The target is a DUF4139 domain-containing protein from Mucilaginibacter, and the binder is a small designed protein of 82 residues.

Target sequence: MKKYLFIALMLISRLCFSQPVDINTRPAFELKLFVSDSNFYKAAMPATSYVIQNKIIQIFPGEEIFIEADIVKDSLVNLKRVSAIVSKKKTLTISFTQISEGKAHKQMELRVSNPFSKNLEYSAQMNLMKQKRWVKTDVLPVRAGIQSFEFWPDVITTMALSDLYLKD

Starting binder sequence: ESVYEVPVPIDGPVIDAKAELKGNKLIVKAFYKKPGSDEEILIRAIRDVDDDYDPNKIHLYQKGNELYAELKLKKGAKKKKQ

Predicted complex (target, then binder):
Amino acid sequence: MKKYLFIALMLISRLCFSQPVDINTRPAFELKLFVSDSNFYKAAMPATSYVIQNKIIQIFPGEEIFIEADIVKDSLVNLKRVSAIVSKKKTLTISFTQISEGKAHKQMELRVSNPFSKNLEYSAQMNLMKQKRWVKTDVLPVRAGIQSFEFWPDVITTMALSDLYLKD
Amino acid sequence: ESVYEVPVPIDGPVIDAKAELKGNKLIVKAFYKKPGSDEEILIRAIRDVDDDYDPNKIHLYQKGNELYAELKLKKGAKKKKQ
């Protein structure tokens, strides 16, 4: 009786601590973007990572993500997608959105929140719908403790952010 | 049309704004402080422009919740159709 209670508690313990869902994997989805009143872009997207090799942040339109980072010699390392902000001082908030007027595309909006006490610098690439390729884009440093917005006139299917570091 | 609307993501006065033309791209940078808050926001917006505008004749102004850039054609340039 007592031995079975102990075993049952251990089994219940395991059930309560079931394996976490892999939150770094975005499930397959349909990307839909407005182009004009009579046209839209559709693509079936396979399951993909939010963070690639702990270094590259990939974000699609309609998403808001939280990325924890460690700081080593002013470089952001060990980038990790988290489901909620727990460590405010090391978690970036990033969102990417299509802004439309009705069904007509107007612009793409990238928002980056910098929780650090130094300016955040990063590189950005965007996948252009019309050109069907990745291109480099200039972006501003995000000043310490604020958020920045970047707006592009292009229809952008994906943003990739990389080489994140802090600078005075 | 020689006036371009630049997005303003939140209500509030623009503290500082600058614009430049690089080819057929109008690039506007603006700094906002949300009224009643310590939140500061930096904005960079890029717009396509079709005509040959003078990069030294850019006038930025705010009207309501929107930021506008007024551009003037280069000497001798004609507005393009479409």

Every structure and every binding effect described here was computed, and none was measured.

The first mutant carried two replacements in the binder, P7→E on strand 1 and R44→Y on strand 4. It was predicted to be a far looser binder than the baseline, which at this point was the starting design. In the baseline, P7 lay against the target's Q107 and F151. R44 formed a salt bridge with the target's E150, hydrogen-bonded to the backbone of D138, and lay against L140. The model could not place the mutant reliably, so its new contacts are unknown. Tyrosine has no positive charge to pair with E150, which may have contributed, but the two replacements were not separated. The baseline stayed.

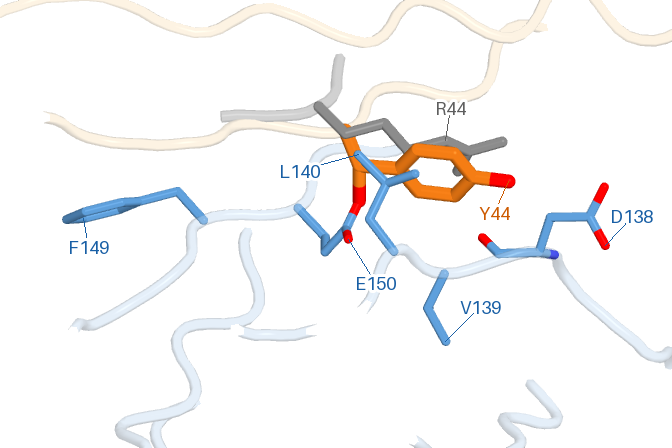
Close-up of R44→Y, with the old side chain in gray, the new one in orange and the target's D138, V139, L140, F149 and E150 in blue. Only one of the repeated predictions is pictured each time, with dashes for its possible hydrogen bonds; only those that persist from model to model count as bonds in the text.

The next mutant combined E40→A, R44→S and A45→V, three neighbors on strand 4. The target was expected to find it a far looser partner, so the baseline was kept. E40 had rested on the target's I146 and A45 on F151, while R44 held E150 and D138. Again no trustworthy placement emerged. Serine is short and uncharged, so it could not replace arginine's salt bridge; that probably hurt, though the other two changes may have too.

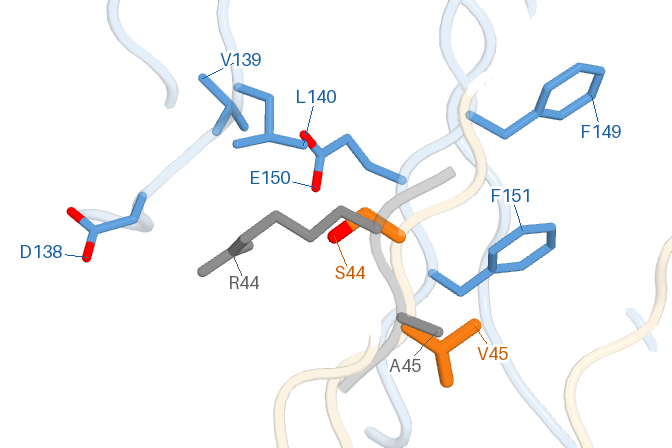
Close-up of R44→S and A45→V, laid onto the earlier design's pose, with the target's D138, V139, L140, F149, E150 and F151.

Three more strand 4 replacements followed together: L42→F, I43→V and R44→W. Introducing them was predicted to lower binding greatly, and the baseline did not change. L42 had touched the target's L140 and S148, and I43 had touched F151. Tryptophan is large and aromatic but carries no charge for E150, a likely handicap. With the mutant's position unresolved, the result cannot be assigned to any one of the three.

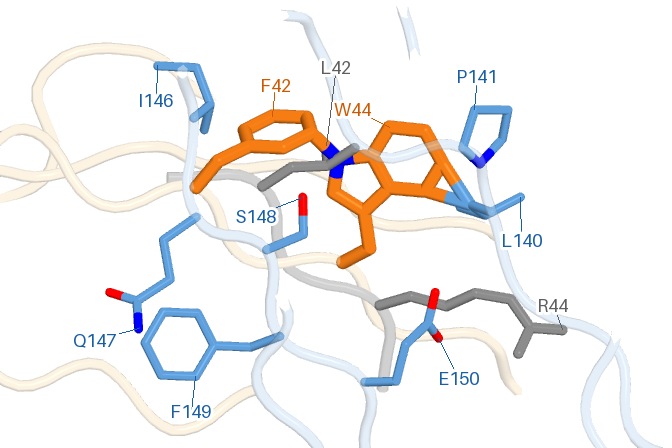
Close-up of R44→W and L42→F, with the target's L140, P141, I146, Q147, S148, F149 and E150.

Next came P7→I on strand 1 with I46→F on strand 4. This mutant was predicted to bind more loosely than the baseline, which was retained. P7 had covered Q107 and F151 of the target. I46 had lain against P153, while its backbone hydrogen-bonded with F151. Phenylalanine is bulkier than isoleucine and may have fitted poorly, but the model gave no dependable view of either new side chain.

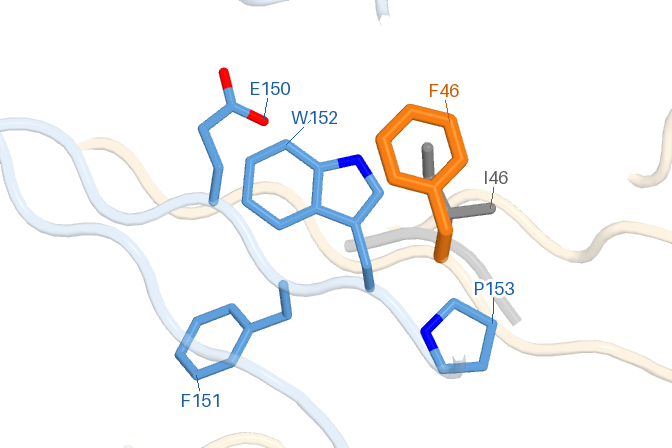
Close-up of I46→F, with the target's E150, F151, W152 and P153.

The following mutant paired F31→W on strand 3 with R44→Y on strand 4. The target was expected to find it a much looser partner, and the baseline stood. F31 had been in contact with the target's R143, and R44 had made its usual links to E150 and D138. The loss of arginine's charge is again a plausible cause. The larger aromatic ring at 31 cannot be cleared or blamed, since no clear placement was obtained.

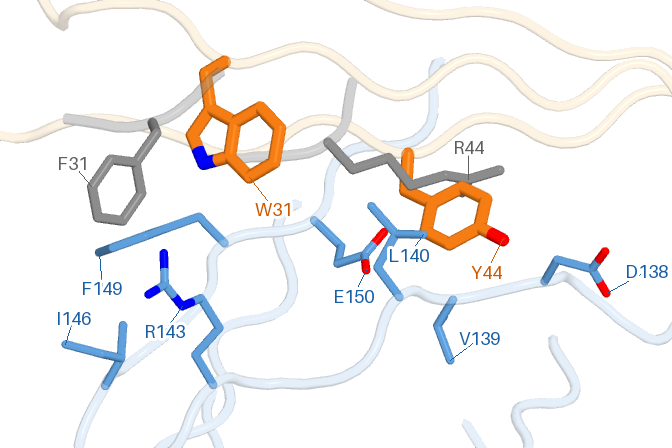
Close-up of R44→Y and F31→W, with the target's D138, V139, L140, R143, I146, F149 and E150.

A45→I and D48→I, both on strand 4, were then tried together. Introducing the pair was predicted to lower binding, so neither was carried forward. A45 had sat against the target's F151, and D48 against P153. Isoleucine is much larger than alanine, so crowding near F151 is one possible reason. The new contacts could not be read with confidence, and the pair was not split.

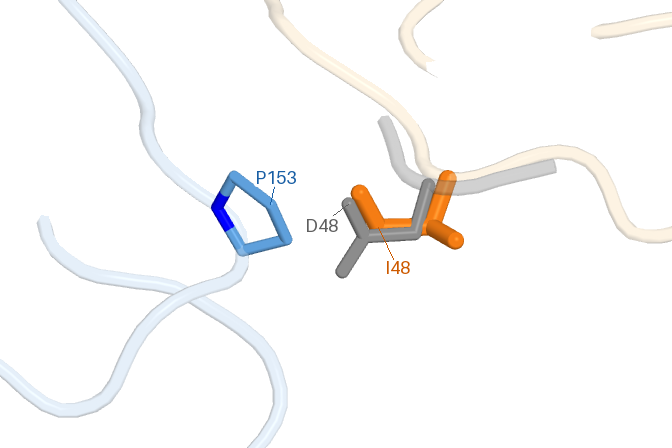
Close-up of D48→I, with the target's P153.

A single replacement, E40→R on strand 4, reversed a charge. The mutant was predicted to bind about on par with the baseline, which was kept. E40 had rested on the target's I146; R40 made only slight contact with I146 and Q147. The old contact was with an uncharged side chain, which may be why changing the sign of the charge mattered so little.

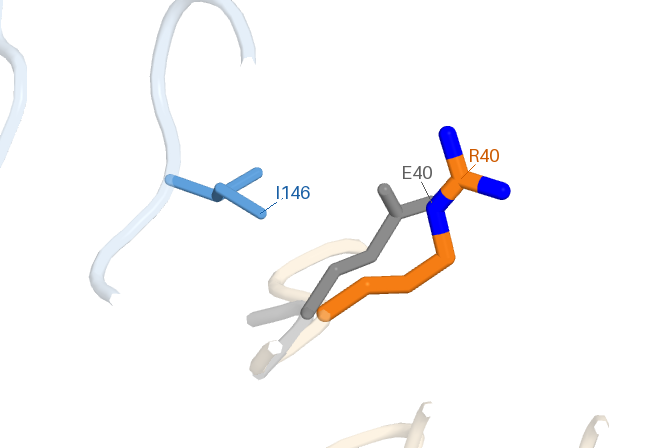
Close-up of E40→R, with the target's I146.

Next, K29→V on strand 3 was joined by E39→S in a loop. The target was expected to find this mutant a nearly unchanged partner, and the baseline remained. V29 still covered the target's L140, as K29 had. S39, however, lost the hydrogen bond that E39 had made to Q147. That bond therefore seems to contribute little, unless the valine quietly made up for it.

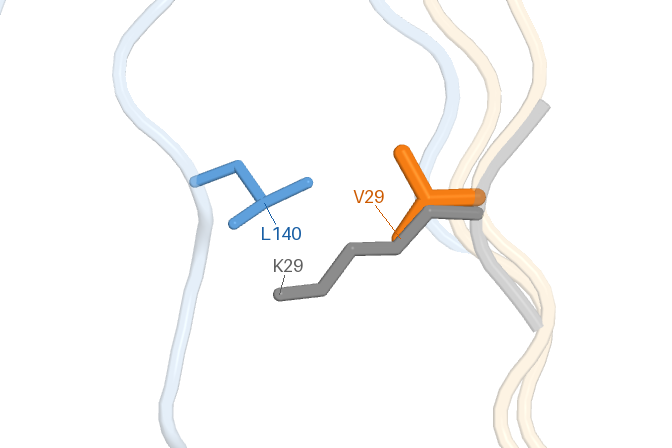
Close-up of K29→V, with the target's L140.

Three tyrosines came next: P7→Y on strand 1, with I41→Y and R44→Y on strand 4. Introducing them was predicted to lower binding severely, and the baseline held. P7 had touched Q107 and F151 of the target, I41 had touched F149, and R44 had paired with E150. Tyrosine cannot supply that last charge, which probably mattered. Three bulky changes at once, with no reliable placement, leave the shares unknown.

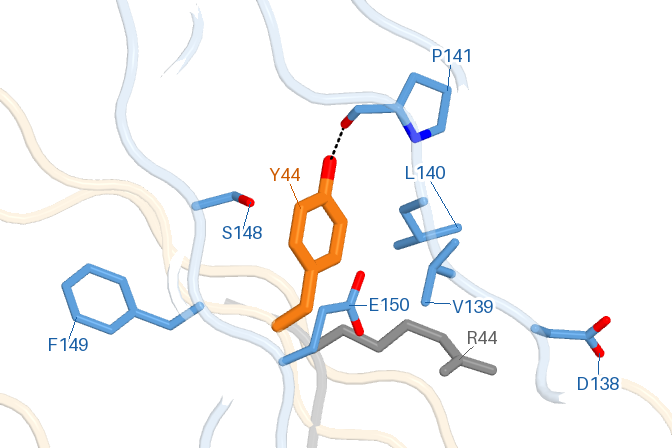
Close-up of R44→Y, with the target's D138, V139, L140, P141, S148, F149 and E150.

L42→Q on strand 4 was then tested alone. This mutant was predicted to bind far more tightly than the baseline, and it became the new baseline. L42 had made greasy contact with the target's L140 and S148. Q42 hydrogen-bonded to the backbone of P141 and R143 and to S148, while also resting on I146. The strand's backbone bonds with Q147 and F149 survived. A polar side chain that can hydrogen-bond probably suits this stretch better than a purely oily one. The gain came even though P7 lost its contact with F151.

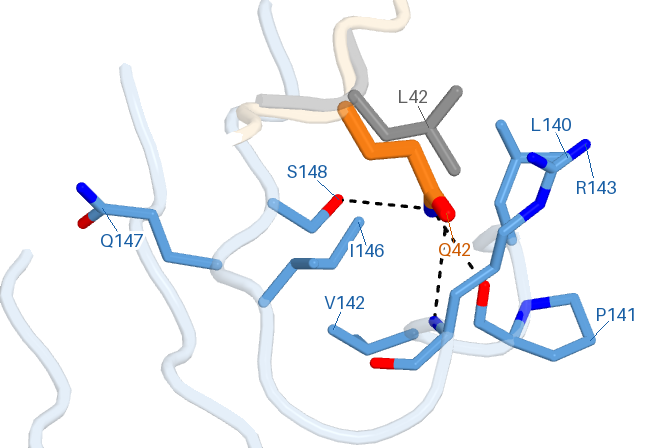
Close-up of L42→Q, with the target's L140, P141, V142, R143, I146, Q147 and S148.

On that Q42 baseline, F31→L on strand 3 was combined with I43→V on strand 4. The target was expected to find the mutant a tighter partner, and both replacements were carried forward. V43 kept the contact with the target's F151. L31 made only marginal contact with R143 and I146, where F31 had lain against R143, and P7 lost its hold on Q107. The listed contacts do not account for the gain, and the two changes were not tested apart.

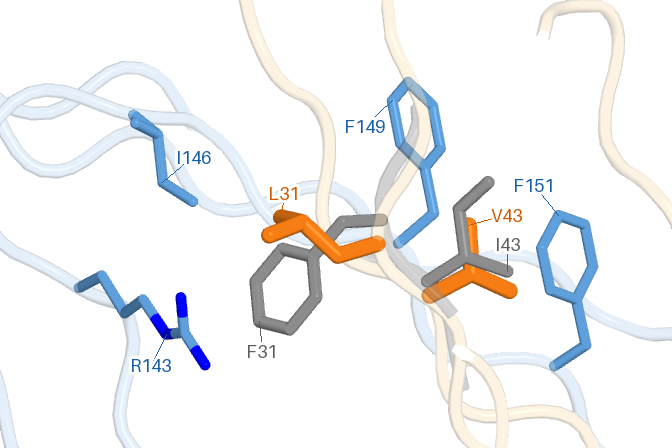
Close-up of I43→V and F31→L, with the target's R143, I146, F149 and F151.

E39→A in the loop and R47→K on strand 4 were introduced next. Together they were predicted to lower binding, and the baseline was unchanged. E39 had hydrogen-bonded to the target's Q147, which alanine's side chain cannot do. R47 had only grazed Q107, and K47 made no lasting contact. P9 also lost its contact with F151, so the loss may have been spread over several places.

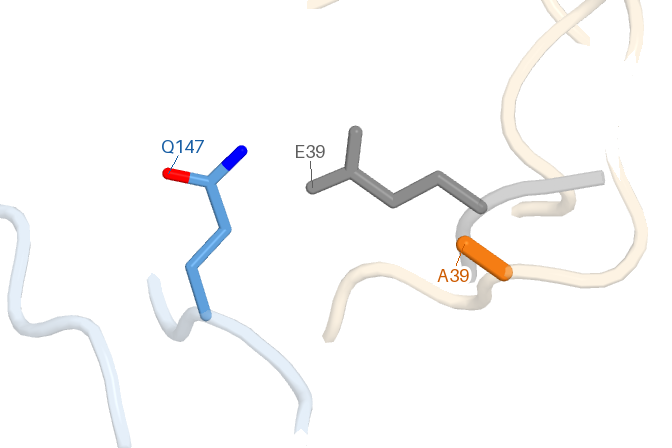
Close-up of E39→A, with the target's Q147.

The next mutant held P9→A on strand 1, with V43→I and R44→Q on strand 4. It was predicted to bind more loosely than the baseline, which was kept. A9 no longer reached F151 of the target, whereas I43 still did. Q44 kept hydrogen bonds to E150 and the backbone of D138 but, being uncharged, lost the salt bridge. Both losses probably counted, in unknown proportion.

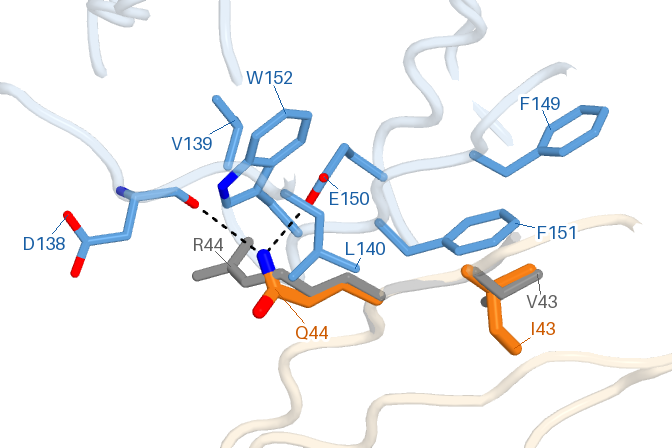
Close-up of R44→Q and V43→I, with the target's D138, V139, L140, F149, E150, F151 and W152.

Q42→E and R44→M, both on strand 4, followed. The target was expected to find this mutant a far looser partner, and the baseline stayed. Q42 had bonded to S148 and to the backbone of P141 and R143; R44 had paired with E150. Methionine has no charge to offer E150, a likely part of the problem. What glutamate did at 42 is unclear, because the mutant's placement was uncertain.

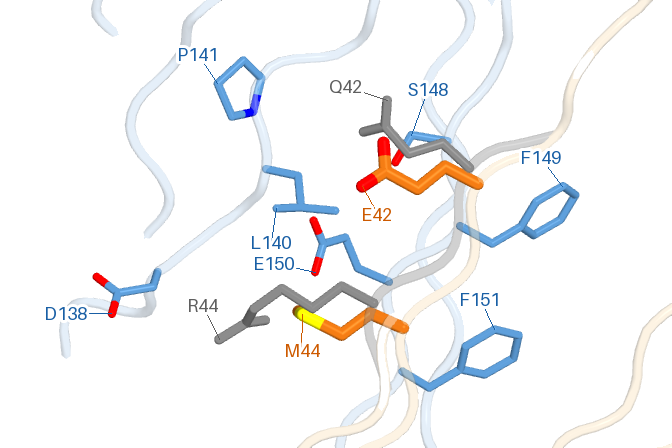
Close-up of R44→M and Q42→E, laid onto the earlier design's pose, with the target's D138, L140, P141, S148, F149, E150 and F151.

I46→F on strand 4 was now tried alone. Introducing it was predicted to lower binding greatly, and it was not kept. The backbone bond with the target's F151 persisted, but F46 lay on W152 instead of P153, and R44 picked up a contact with V139. The contact changes look too small for so large a drop; the bulk of the ring may be to blame.

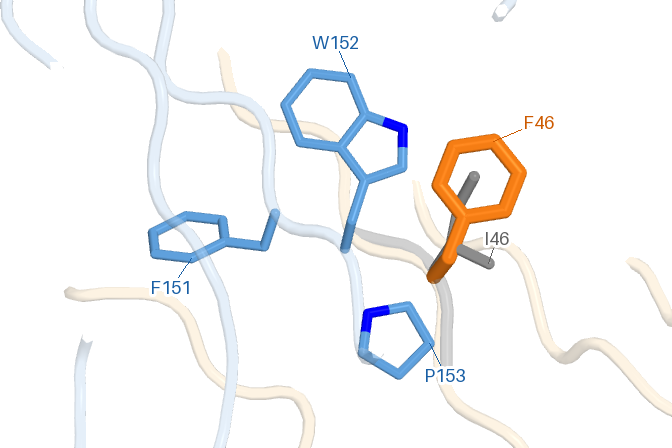
Close-up of I46→F, with the target's F151, W152 and P153.

Y4→K on strand 1 was then combined with I46→V and D48→Y on strand 4. This mutant was predicted to bind more tightly than the baseline, and all three replacements were carried forward. Position 4 had no lasting contact before or after. V46 touched both W152 and P153 of the target. Y48 kept D48's contact with P153 and added a hydrogen bond to D154, where tyrosine also avoids setting one negative charge beside another. R47 gained a hydrogen bond to Q107, while Q42 lost its bond to S148. Y48 is a reasonable candidate for the gain, but it was not isolated.

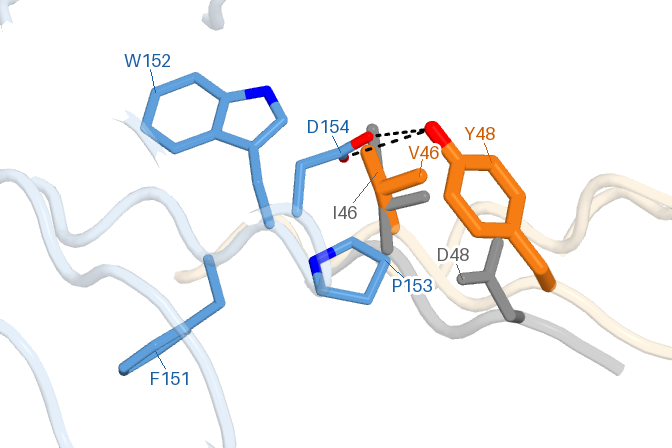
Close-up of I46→V and D48→Y, with the target's F151, W152, P153 and D154.

Q42→M and V43→I on strand 4 were tried with N56→D in a loop. The target was expected to find the mutant a far looser partner, and the baseline stood. M42 still touched L140, R143 and S148 of the target but lost the hydrogen bonds to the backbone of P141 and R143, which its side chain cannot form. I43 touched F149 and F151, and position 56 met nothing either way. The lost bonds at 42 are the likeliest cause, though not a proven one.

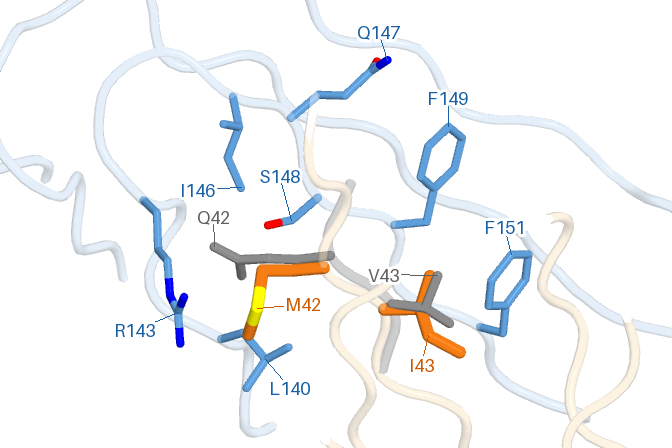
Close-up of Q42→M and V43→I, with the target's L140, R143, I146, Q147, S148, F149 and F151.

The best design overall was therefore the one carrying Y4→K, F31→L, L42→Q, I43→V, I46→V and D48→Y, predicted to bind far more tightly than the start.

Final binder sequence: ESVKEVPVPIDGPVIDAKAELKGNKLIVKALYKKPGSDEEIQVRAVRYVDDDYDPNKIHLYQKGNELYAELKLKKGAKKKKQ

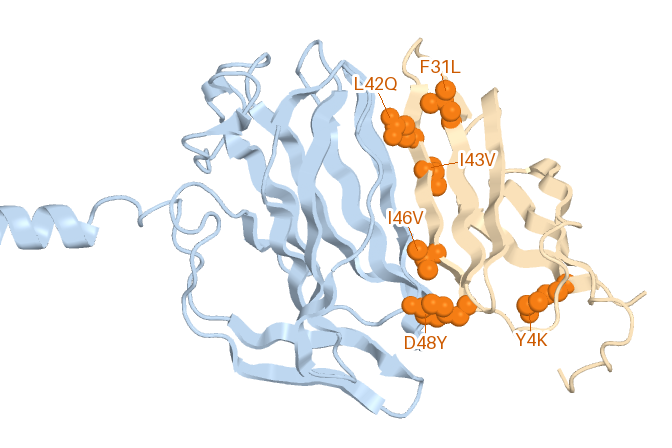
The whole final complex, with the target in pale blue, the binder in pale orange and the side chains that differ from the start as orange spheres.

The predictions favor a binder that lays strand 4 along the target's 147–151 stretch, with its backbone bonded to Q147, F149 and F151. Position 42 wants an uncharged polar side chain that can hydrogen-bond: glutamine alone brought a large predicted gain, and the mutants with phenylalanine, glutamate or methionine there all fell well short, though always alongside other changes. Position 44 appears to want arginine, facing E150 and D138. Every mutant that replaced it was predicted to be worse, but never by that change alone.

Near F151, W152 and P153, compact side chains seem preferable. Phenylalanine at 46 was poor even by itself, while valine there was part of an improved design. Valine at 43 also belonged to an improvement, and both returns to isoleucine came in weaker mutants. Small alanine at 45 is best left alone, since both larger substitutes appeared in losing combinations. Tyrosine at 48 looks useful beside P153 and D154. Positions 29, 39 and 40 seem more forgiving, although E39→A did appear in a weaker pair. The main things to avoid are losing the charge at 44, losing the hydrogen-bonding side chain at 42, and adding bulk at 46.